The target was a FAS1 domain-containing protein from Ciona intestinalis.

Target sequence: MQRILDGDGDFTFFAPSNAAFERIPRHVRNRLFRKRQLLTRVIRFHLISGFSCSDKLQQRSYRHRTHLGGSVFTCPKKRGIFLGRKRKRLRAKVTESDIEASNGVIHAINNLLLPRKFKLLH

Starting minibinder: MSERALAKFLDIYAYAALALAALGREDPNPERRRLYRRLGRLAEEYLRALRAARSPEERRRIRRRYIEPFRRVEEELDRQ

Computed backbone of the complex, before any changes:
Amino acid sequence: MQRILDGDGDFTFFAPSNAAFERIPRHVRNRLFRKRQLLTRVIRFHLISGFSCSDKLQQRSYRHRTHLGGSVFTCPKKRGIFLGRKRKRLRAKVTESDIEASNGVIHAINNLLLPRKFKLLH
Amino acid sequence: MSERALAKFLDIYAYAALALAALGREDPNPERRRLYRRLGRLAEEYLRALRAARSPEERRRIRRRYIEPFRRVEEELDRQ
């Protein structure tokens, strides 16, 4: 398989499923929904530069810088690829990998990733 | 969102739109509820068409076709 170019327009997106959004507390969901700027920032936290297919993510743990800033960690485990804000607290799991996108790859995940210092108040 | 930015990130936006449609069922504004349902159906149609496409050129044609419909729903949502 030929390697897809890194950087310049390629992306990897960890797409929260509908179920992932339903798992967050109702007041957080309502604020994300009403404050579209907050939702946009959360989506940027799920977006990293470069092409990271499941084959790459299964080789070892990685620290990925997000388009919001900060980091998301991915860790291969026996039961799949897990991810979260901290290496020791991987709250999300990839449920469908390698979904083709125009300049990248999308992985569906079963939980929402929120930046640690992110305030959802206003 | 500009047309150029939307064309570049349309696939990401479509996946976000599915999530917004699910959350939008609880919006107290009935017009926003309707717009989020339209957005979700548009996203499902777009992603289904992309998955059925047999060539990169067909995918580019599909993406180009869906930029304006997504933009229109977004503009209507911004007016609410």

Every verdict on binding here came from scoring the interface of a predicted structure, and nothing was measured.

Round 1 applied Y15F+E26A+R51K to the starting design, the first template, and predicted binding was weaker. Binder Y15 had rested against target A15, I99 and I106, while E26 and R51 had formed salt bridges with target R29 and E96. The mutations removed a hydroxyl, erased a negative charge and shortened a positive side chain. The variant could not be placed reliably on the target, leaving it unclear which change mattered, and the template stayed as it was.

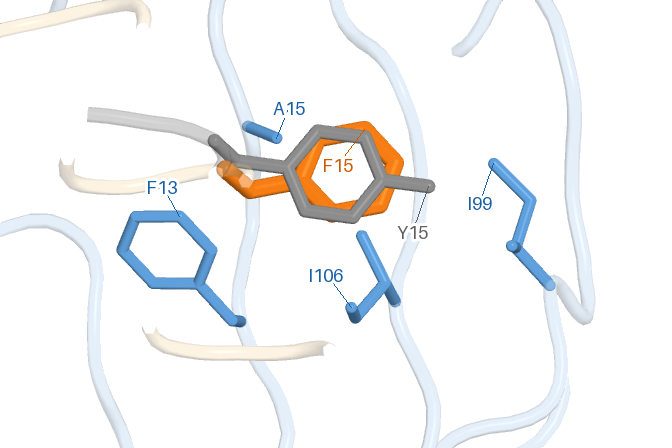
Y15F near target F13, A15, I99 and I106, with the old side chain in gray, the new one in orange and the target's residues in blue. The close-ups each come from a single predicted structure, whose polar contacts are dashed; the description keeps to bonds found in a majority of the models.

In round 2, Y15F+E26Q+R63I was predicted to bind worse than the template. Glutamine kept the size of binder E26 but lacked the charge that had paired with target R29, and isoleucine replaced an arginine that had leaned on target S102. Again the binding position was uncertain. Both rounds had removed the Y15 hydroxyl and the E26 charge, making these plausible causes, though neither was tested alone.

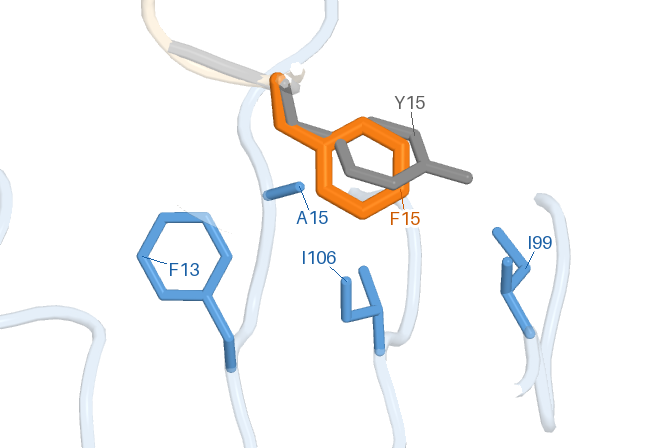
Y15F overlaid on the template's pose, beside target F13, A15, I99 and I106.

Round 3 tried F9E+I12M, and computed binding went down. Binder I12 had sat in a hydrophobic patch formed by target F11, F13 and L47, with binder F9 just grazing L47. The new contacts could not be trusted, but a charged glutamate next to such a greasy surface may have been costly, as may the extra flexibility of methionine.

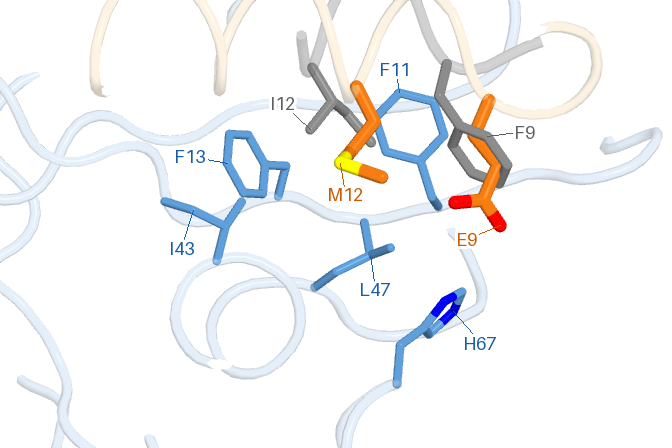
I12M and F9E with target F11, F13, I43, L47 and H67.

The round 4 variant, D11S+A19S+D27E+E74K, was expected to be a weaker binder. In the template, D11 had hydrogen-bonded to the backbone of target S102, A19 had touched target F21, and D27 had brushed target F33. Binder E74, on the third helix, had paired with target R36, so lysine there may have turned attraction into repulsion. No dependable pose emerged to check that idea, and the starting design remained the template.

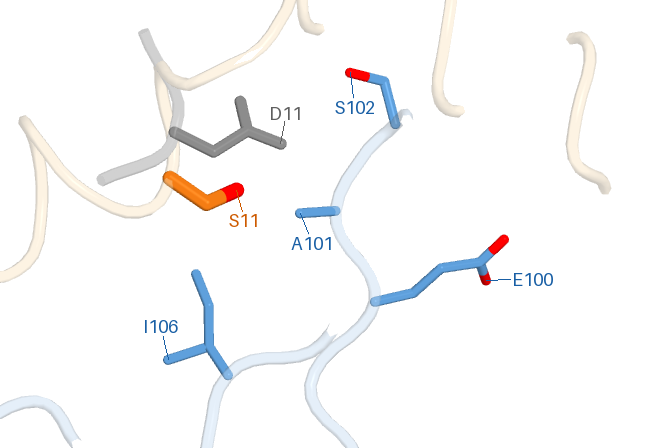
D11S beside target E100, A101, S102 and I106.

Round 5 introduced I12L+A19L+L20F+P28Q, and predicted binding was stronger. Binder L12 retained the patch of target F11, F13 and L47 and also reached L5. Where alanine at position 19 had met only target F21, leucine extended to L39 and I43 as well. Binder F20 kept the contact with target L39 and added M1 and I43, while Q28, in the loop, only skimmed target F33.

The binder also shifted, bringing its F9 onto target L5 and its Y13 onto target M1, with a backbone hydrogen bond linking its K8 to target S102. Fuller hydrophobic packing along the first helix was the likely benefit, although no single mutation could claim it. This variant became the template.

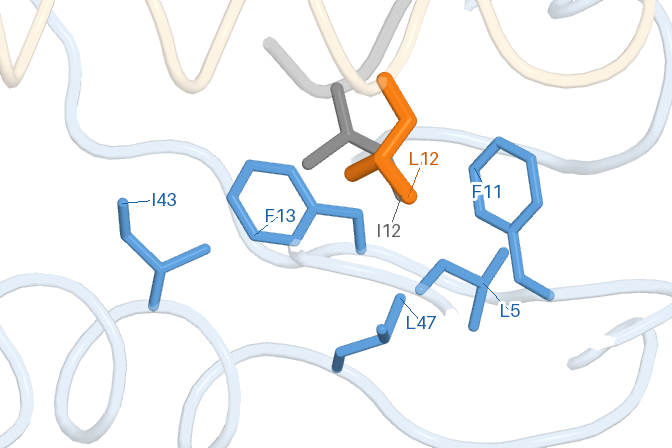
I12L among target L5, F11, F13, I43 and L47.

With F9Y+Q28P in round 6, computed binding went up. Binder F9 had lain against target L5, D8, F11 and N103. Tyrosine preserved the L5 and F11 contacts and made hydrogen bonds to the backbone of target G7 and G9, suggesting that a ring with a polar tip suited this border between hydrophobic side chains and a loop. The restored proline at binder position 28 settled against target F33, and binder A17 picked up target M1. Both mutations were carried forward.

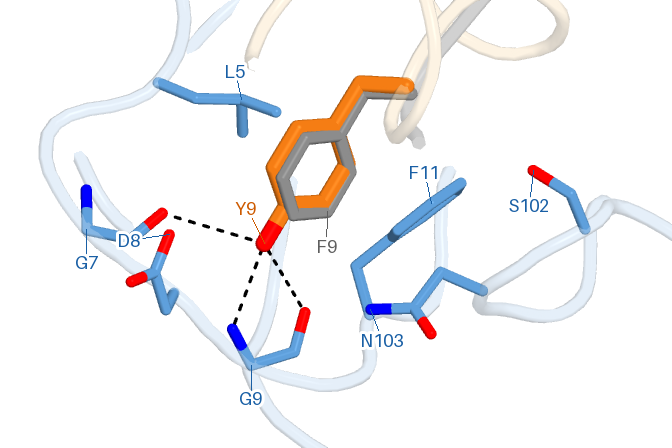
F9Y with target L5, G7, D8, G9, F11 and N103.

Round 7 brought L23I+G24R, a pair predicted to be beneficial. At the end of the binder's first helix, isoleucine at 23 kept target R29, L32 and L39 and exchanged F21 for F33. Glycine at 24 had made no lasting contact, whereas arginine lay against target F33 and R36 and hydrogen-bonded to the F33 backbone. The closer hold on F33 apparently outweighed two drawbacks: the new positive charge sat near target R36, and binder Y9 lost its bond to target G7. The pair joined the template.

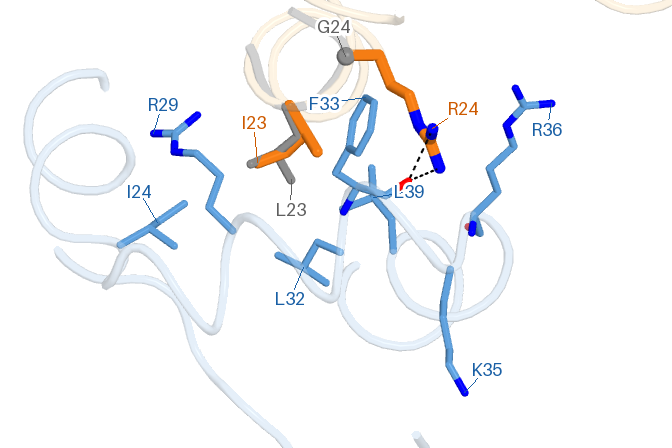
L23I and G24R near target R29, L32, F33, R36 and L39.

In round 8, D11E+F20E+R59H was predicted to bind better. Binder E20 gave up phenylalanine's contact with target I43 but still lay along M1 and L39, and it formed a salt bridge with target R36. Glutamate can pack with its carbon stem while its tip pairs with a charge, and here it may also have eased the repulsion between binder R24 and target R36.

Binder E11 kept target A101 and gained I106 but lost the hydrogen bond to S102, and H59 lacked the old salt bridge to target E100. As the pose shifted, binder K8 lost its salt bridge to target D8 and its links to S102 and N103. Meanwhile binder R4 gained a hydrogen bond to the backbone of target D8 and a salt bridge with D10. All three mutations entered the template, their separate contributions unknown.

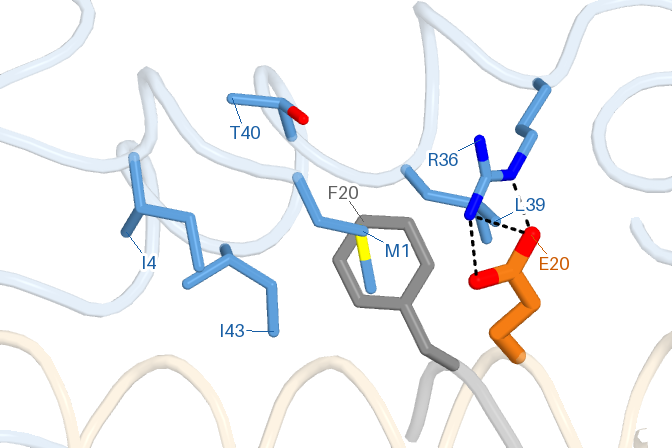
F20E beside target M1, R36, L39 and I43.

Round 9 tested E11D+A16S+L19S+R24A, and computed binding went down sharply. Binder A16 had nestled against target M1 and I43, which serine hardly reached. Serine at 19 kept target F21 but lost L39 and L112, and alanine at 24 let go of the target's F33 backbone. The pose moved, restoring the bond from binder D11 to target S102 and some older contacts of binder K8 and Y9, while detaching binder R4 from target D8 and D10. Small polar side chains were probably a poor match for this hydrophobic stretch. The round 8 template stood.

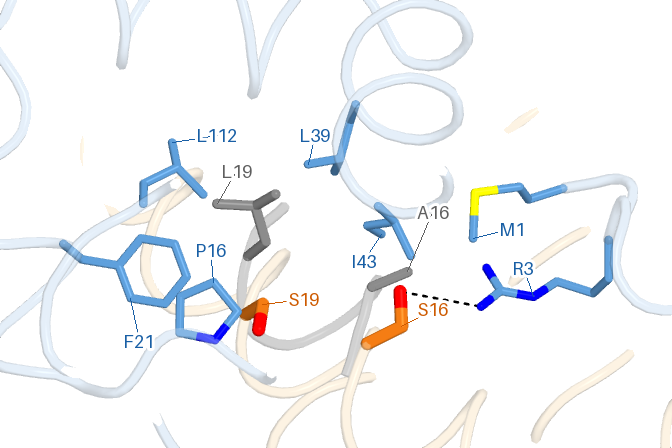
L19S and A16S with target M1, F21, L39, I43 and L112.

K8D+E20L+I23A, in round 10, was predicted to be strongly deleterious. Binder K8 had stretched across target L5, D8 and F11 and hydrogen-bonded to the G9 backbone, so aspartate would have put a short, negative side chain near the target's own D8. Leucine at 20 could not pair with target R36, and alanine at 23 offered much less to target R29, L32 and F33. These explanations remained inferences, since the variant found no convincing position.

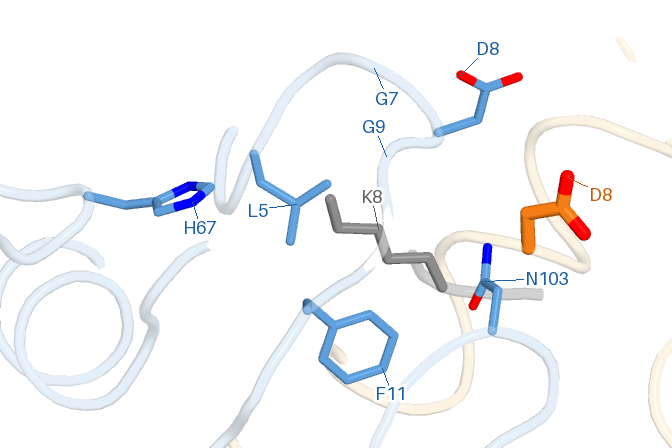
K8D superimposed on the template's pose, near target L5, D8, G9 and F11.

Round 11 combined K8R+Y9F+A16S+I23A, giving a variant expected to be a much weaker binder. Binder position 8 kept its charge, and position 9, by now resting on target Q2, kept its ring. The other mutations added polarity beside target M1 and I43 and removed bulk beside target L32 and F33. A16S and I23A had each appeared in an earlier large setback, which cast suspicion on them, but the complex was too uncertain to show what had gone missing.

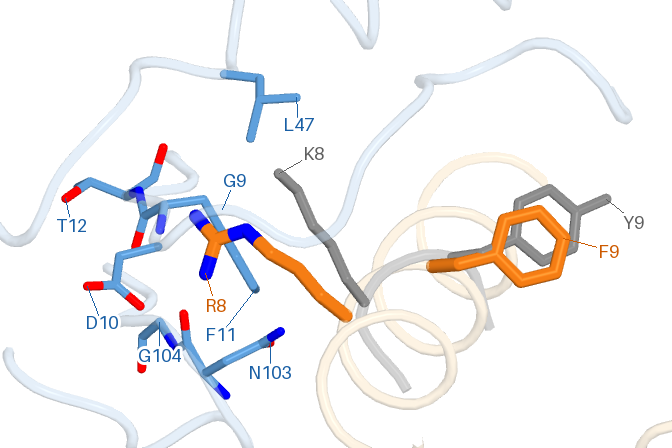
K8R and Y9F laid onto the template's pose, with target G9, D10, F11, L47 and N103.

For Y9H+I23V+R25L+E74D in round 12, predicted binding was far weaker. Valine at binder position 23 held target L32 and F33 but lost R29. Aspartate at 74 had glutamate's charge yet no longer paired with target R36, presumably because it was too short. Binder position 9 switched from target Q2 to L5, and position 25 lost a faint contact with target E22. Binder R4 also came away from target D8 and D10, though K8 regained its salt bridge to D8. Several modest losses may have added up.

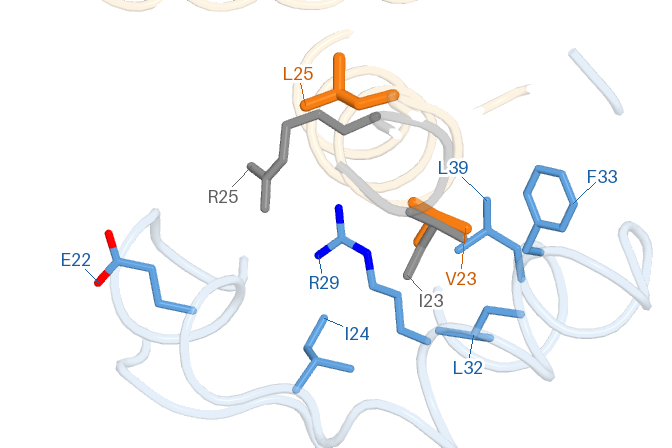
I23V and R25L beside target E22, R29, L32 and F33.

Round 13 made R4Q+A17T+L18I+E74W, which was predicted to bind much worse. Glutamine could not reproduce the salt bridge from binder R4 to target D10, nor tryptophan the one from binder E74 to target R36. The other mutations put beta-branched residues, which tend to suit helices less well, near target M1 and F21. Lost charge pairs and a less stable first helix were both possible causes, with no reliable pose to tell them apart.

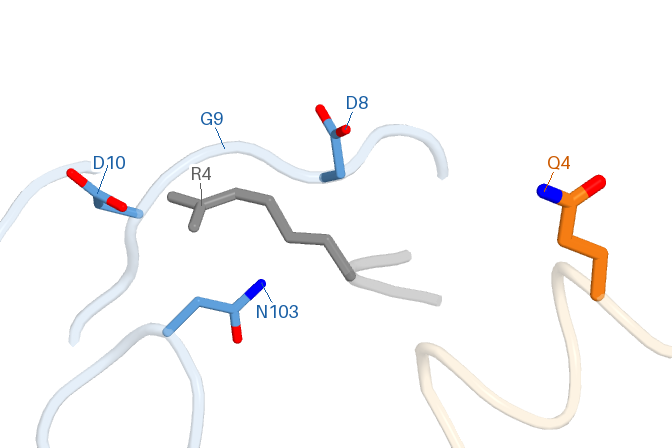
R4Q placed on the template's pose, next to target D8, G9, D10 and N103.

After L12F+R24L+R25W+R51Y in round 14, computed binding fell steeply. Binder L12 had fitted among target I4, L5, F13 and L47, where a rigid ring may have been too bulky. Leucine at 24 had no side-chain donor for the backbone of target F33. Large aromatics also replaced binder R25, which had been at the fringe of target E22, and R51, which had rested on target I99. The prediction left the new contacts unresolved.

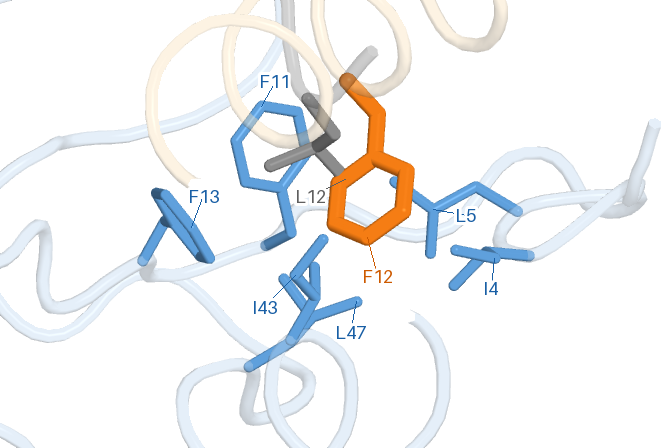
L12F among target I4, L5, F11, F13 and L47.

Round 15 tried S2K+L12M+Y15H, a set predicted to be deleterious. Binder M12 stayed in the hydrophobic patch, trading target I4 for F11. H15 met target F13, A15 and I106 just as tyrosine had, and binder position 2 remained marginal. These local contacts did little to explain the result. Elsewhere, binder R4 lost target D8 and D10, a loss that new contacts from binder K8 and Y9 may not have repaid.

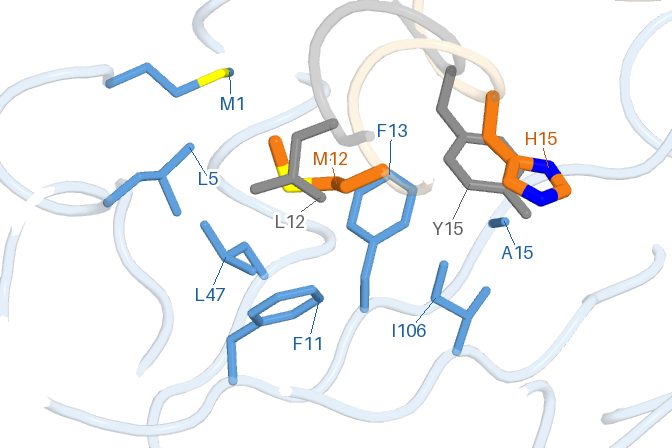
L12M and Y15H with target L5, F11, F13, A15, L47 and I106.

In round 16, A5S+E20A+R24E made predicted binding much weaker. Binder A5 had sat against target D8. Alanine at 20 removed a salt bridge partner for target R36, and glutamate at 24 replaced the arginine that had bonded to the target's F33 backbone. Moving the negative charge one turn along the helix seemed no substitute for the E20 and R24 arrangement, although the variant's placement was too doubtful to confirm why.

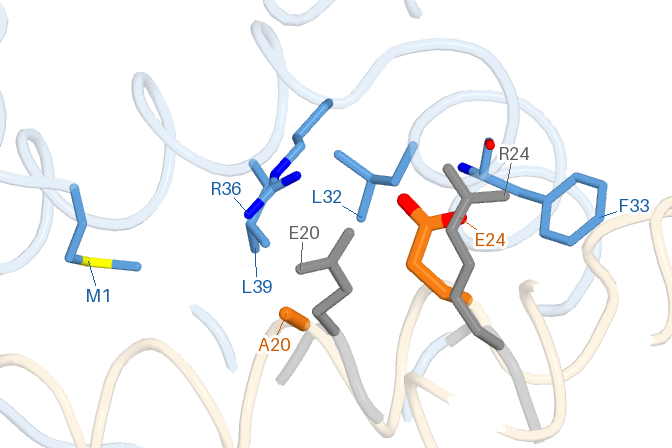
E20A and R24E near target M1, L32, F33, R36 and L39.

Round 17 introduced E11Q+L19F+I23V+D27E, and the variant was predicted to bind worse. Binder F19 kept leucine's partners and added target L32, V42 and I43, while Q11 gained a hydrogen bond to the backbone of target E100. Binder V23 exchanged target R29 for L39, and E27 stayed on target F33. Binder M1 and Y9 gained contacts too, but R4 once more lost target D8 and D10. The wider packing around position 19 may not have made up for that loss, and the mutations were dropped.

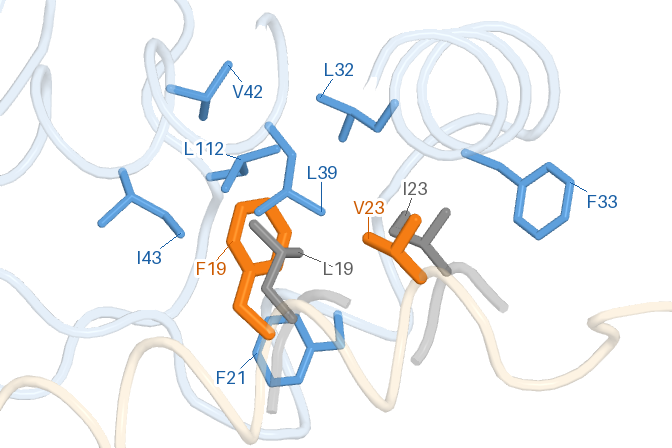
L19F and I23V among target F21, L32, F33, L39, V42, I43 and L112.

The best design overall was the round 8 template, which carried F9Y+D11E+I12L+A19L+L20E+L23I+G24R+R59H. Its interface was predicted with confidence, and it was expected to be a far stronger binder than the start.

Final sequence: MSERALAKYLELYAYAALLEAAIRREDPNPERRRLYRRLGRLAEEYLRALRAARSPEEHRRIRRRYIEPFRRVEEELDRQ

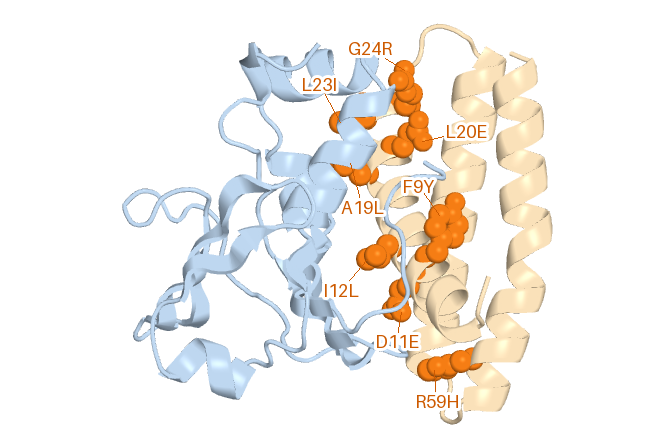
The whole final complex, with the target in pale blue, the binder in pale orange and the side chains that differ from the start as orange spheres.

Against this target, the predictions favored a first helix with a hydrophobic middle and polar anchors at both ends. In the middle, they favored leucine at binder position 12 for target L5, F13 and L47, tyrosine at 15 for target A15 and I106, alanine at 16 for target M1 and I43, and leucine at 19 for target F21 and L39. Toward the end of the helix, binder I23, R24 and the nearby P28 gathered around target F33, while glutamates at 20 and 74 paired with target R36.

Near the start of the helix, the predictions favored positive side chains at binder positions 4 and 8, facing the target's acidic loop at D8 and D10, with tyrosine at 9. Every variant after round 8 whose contacts could be read had lost R4's hold on that loop, even with R4 itself unchanged.

The choices they disfavored in the binder were serine at 16 or 19, phenylalanine at 12 or 19, methionine at 12, a smaller side chain at 23, and giving up the arginines at 4 and 24 or the glutamates at 20 and 74. Because mutations always came in groups, these were patterns across predictions, and none was established for a single residue alone.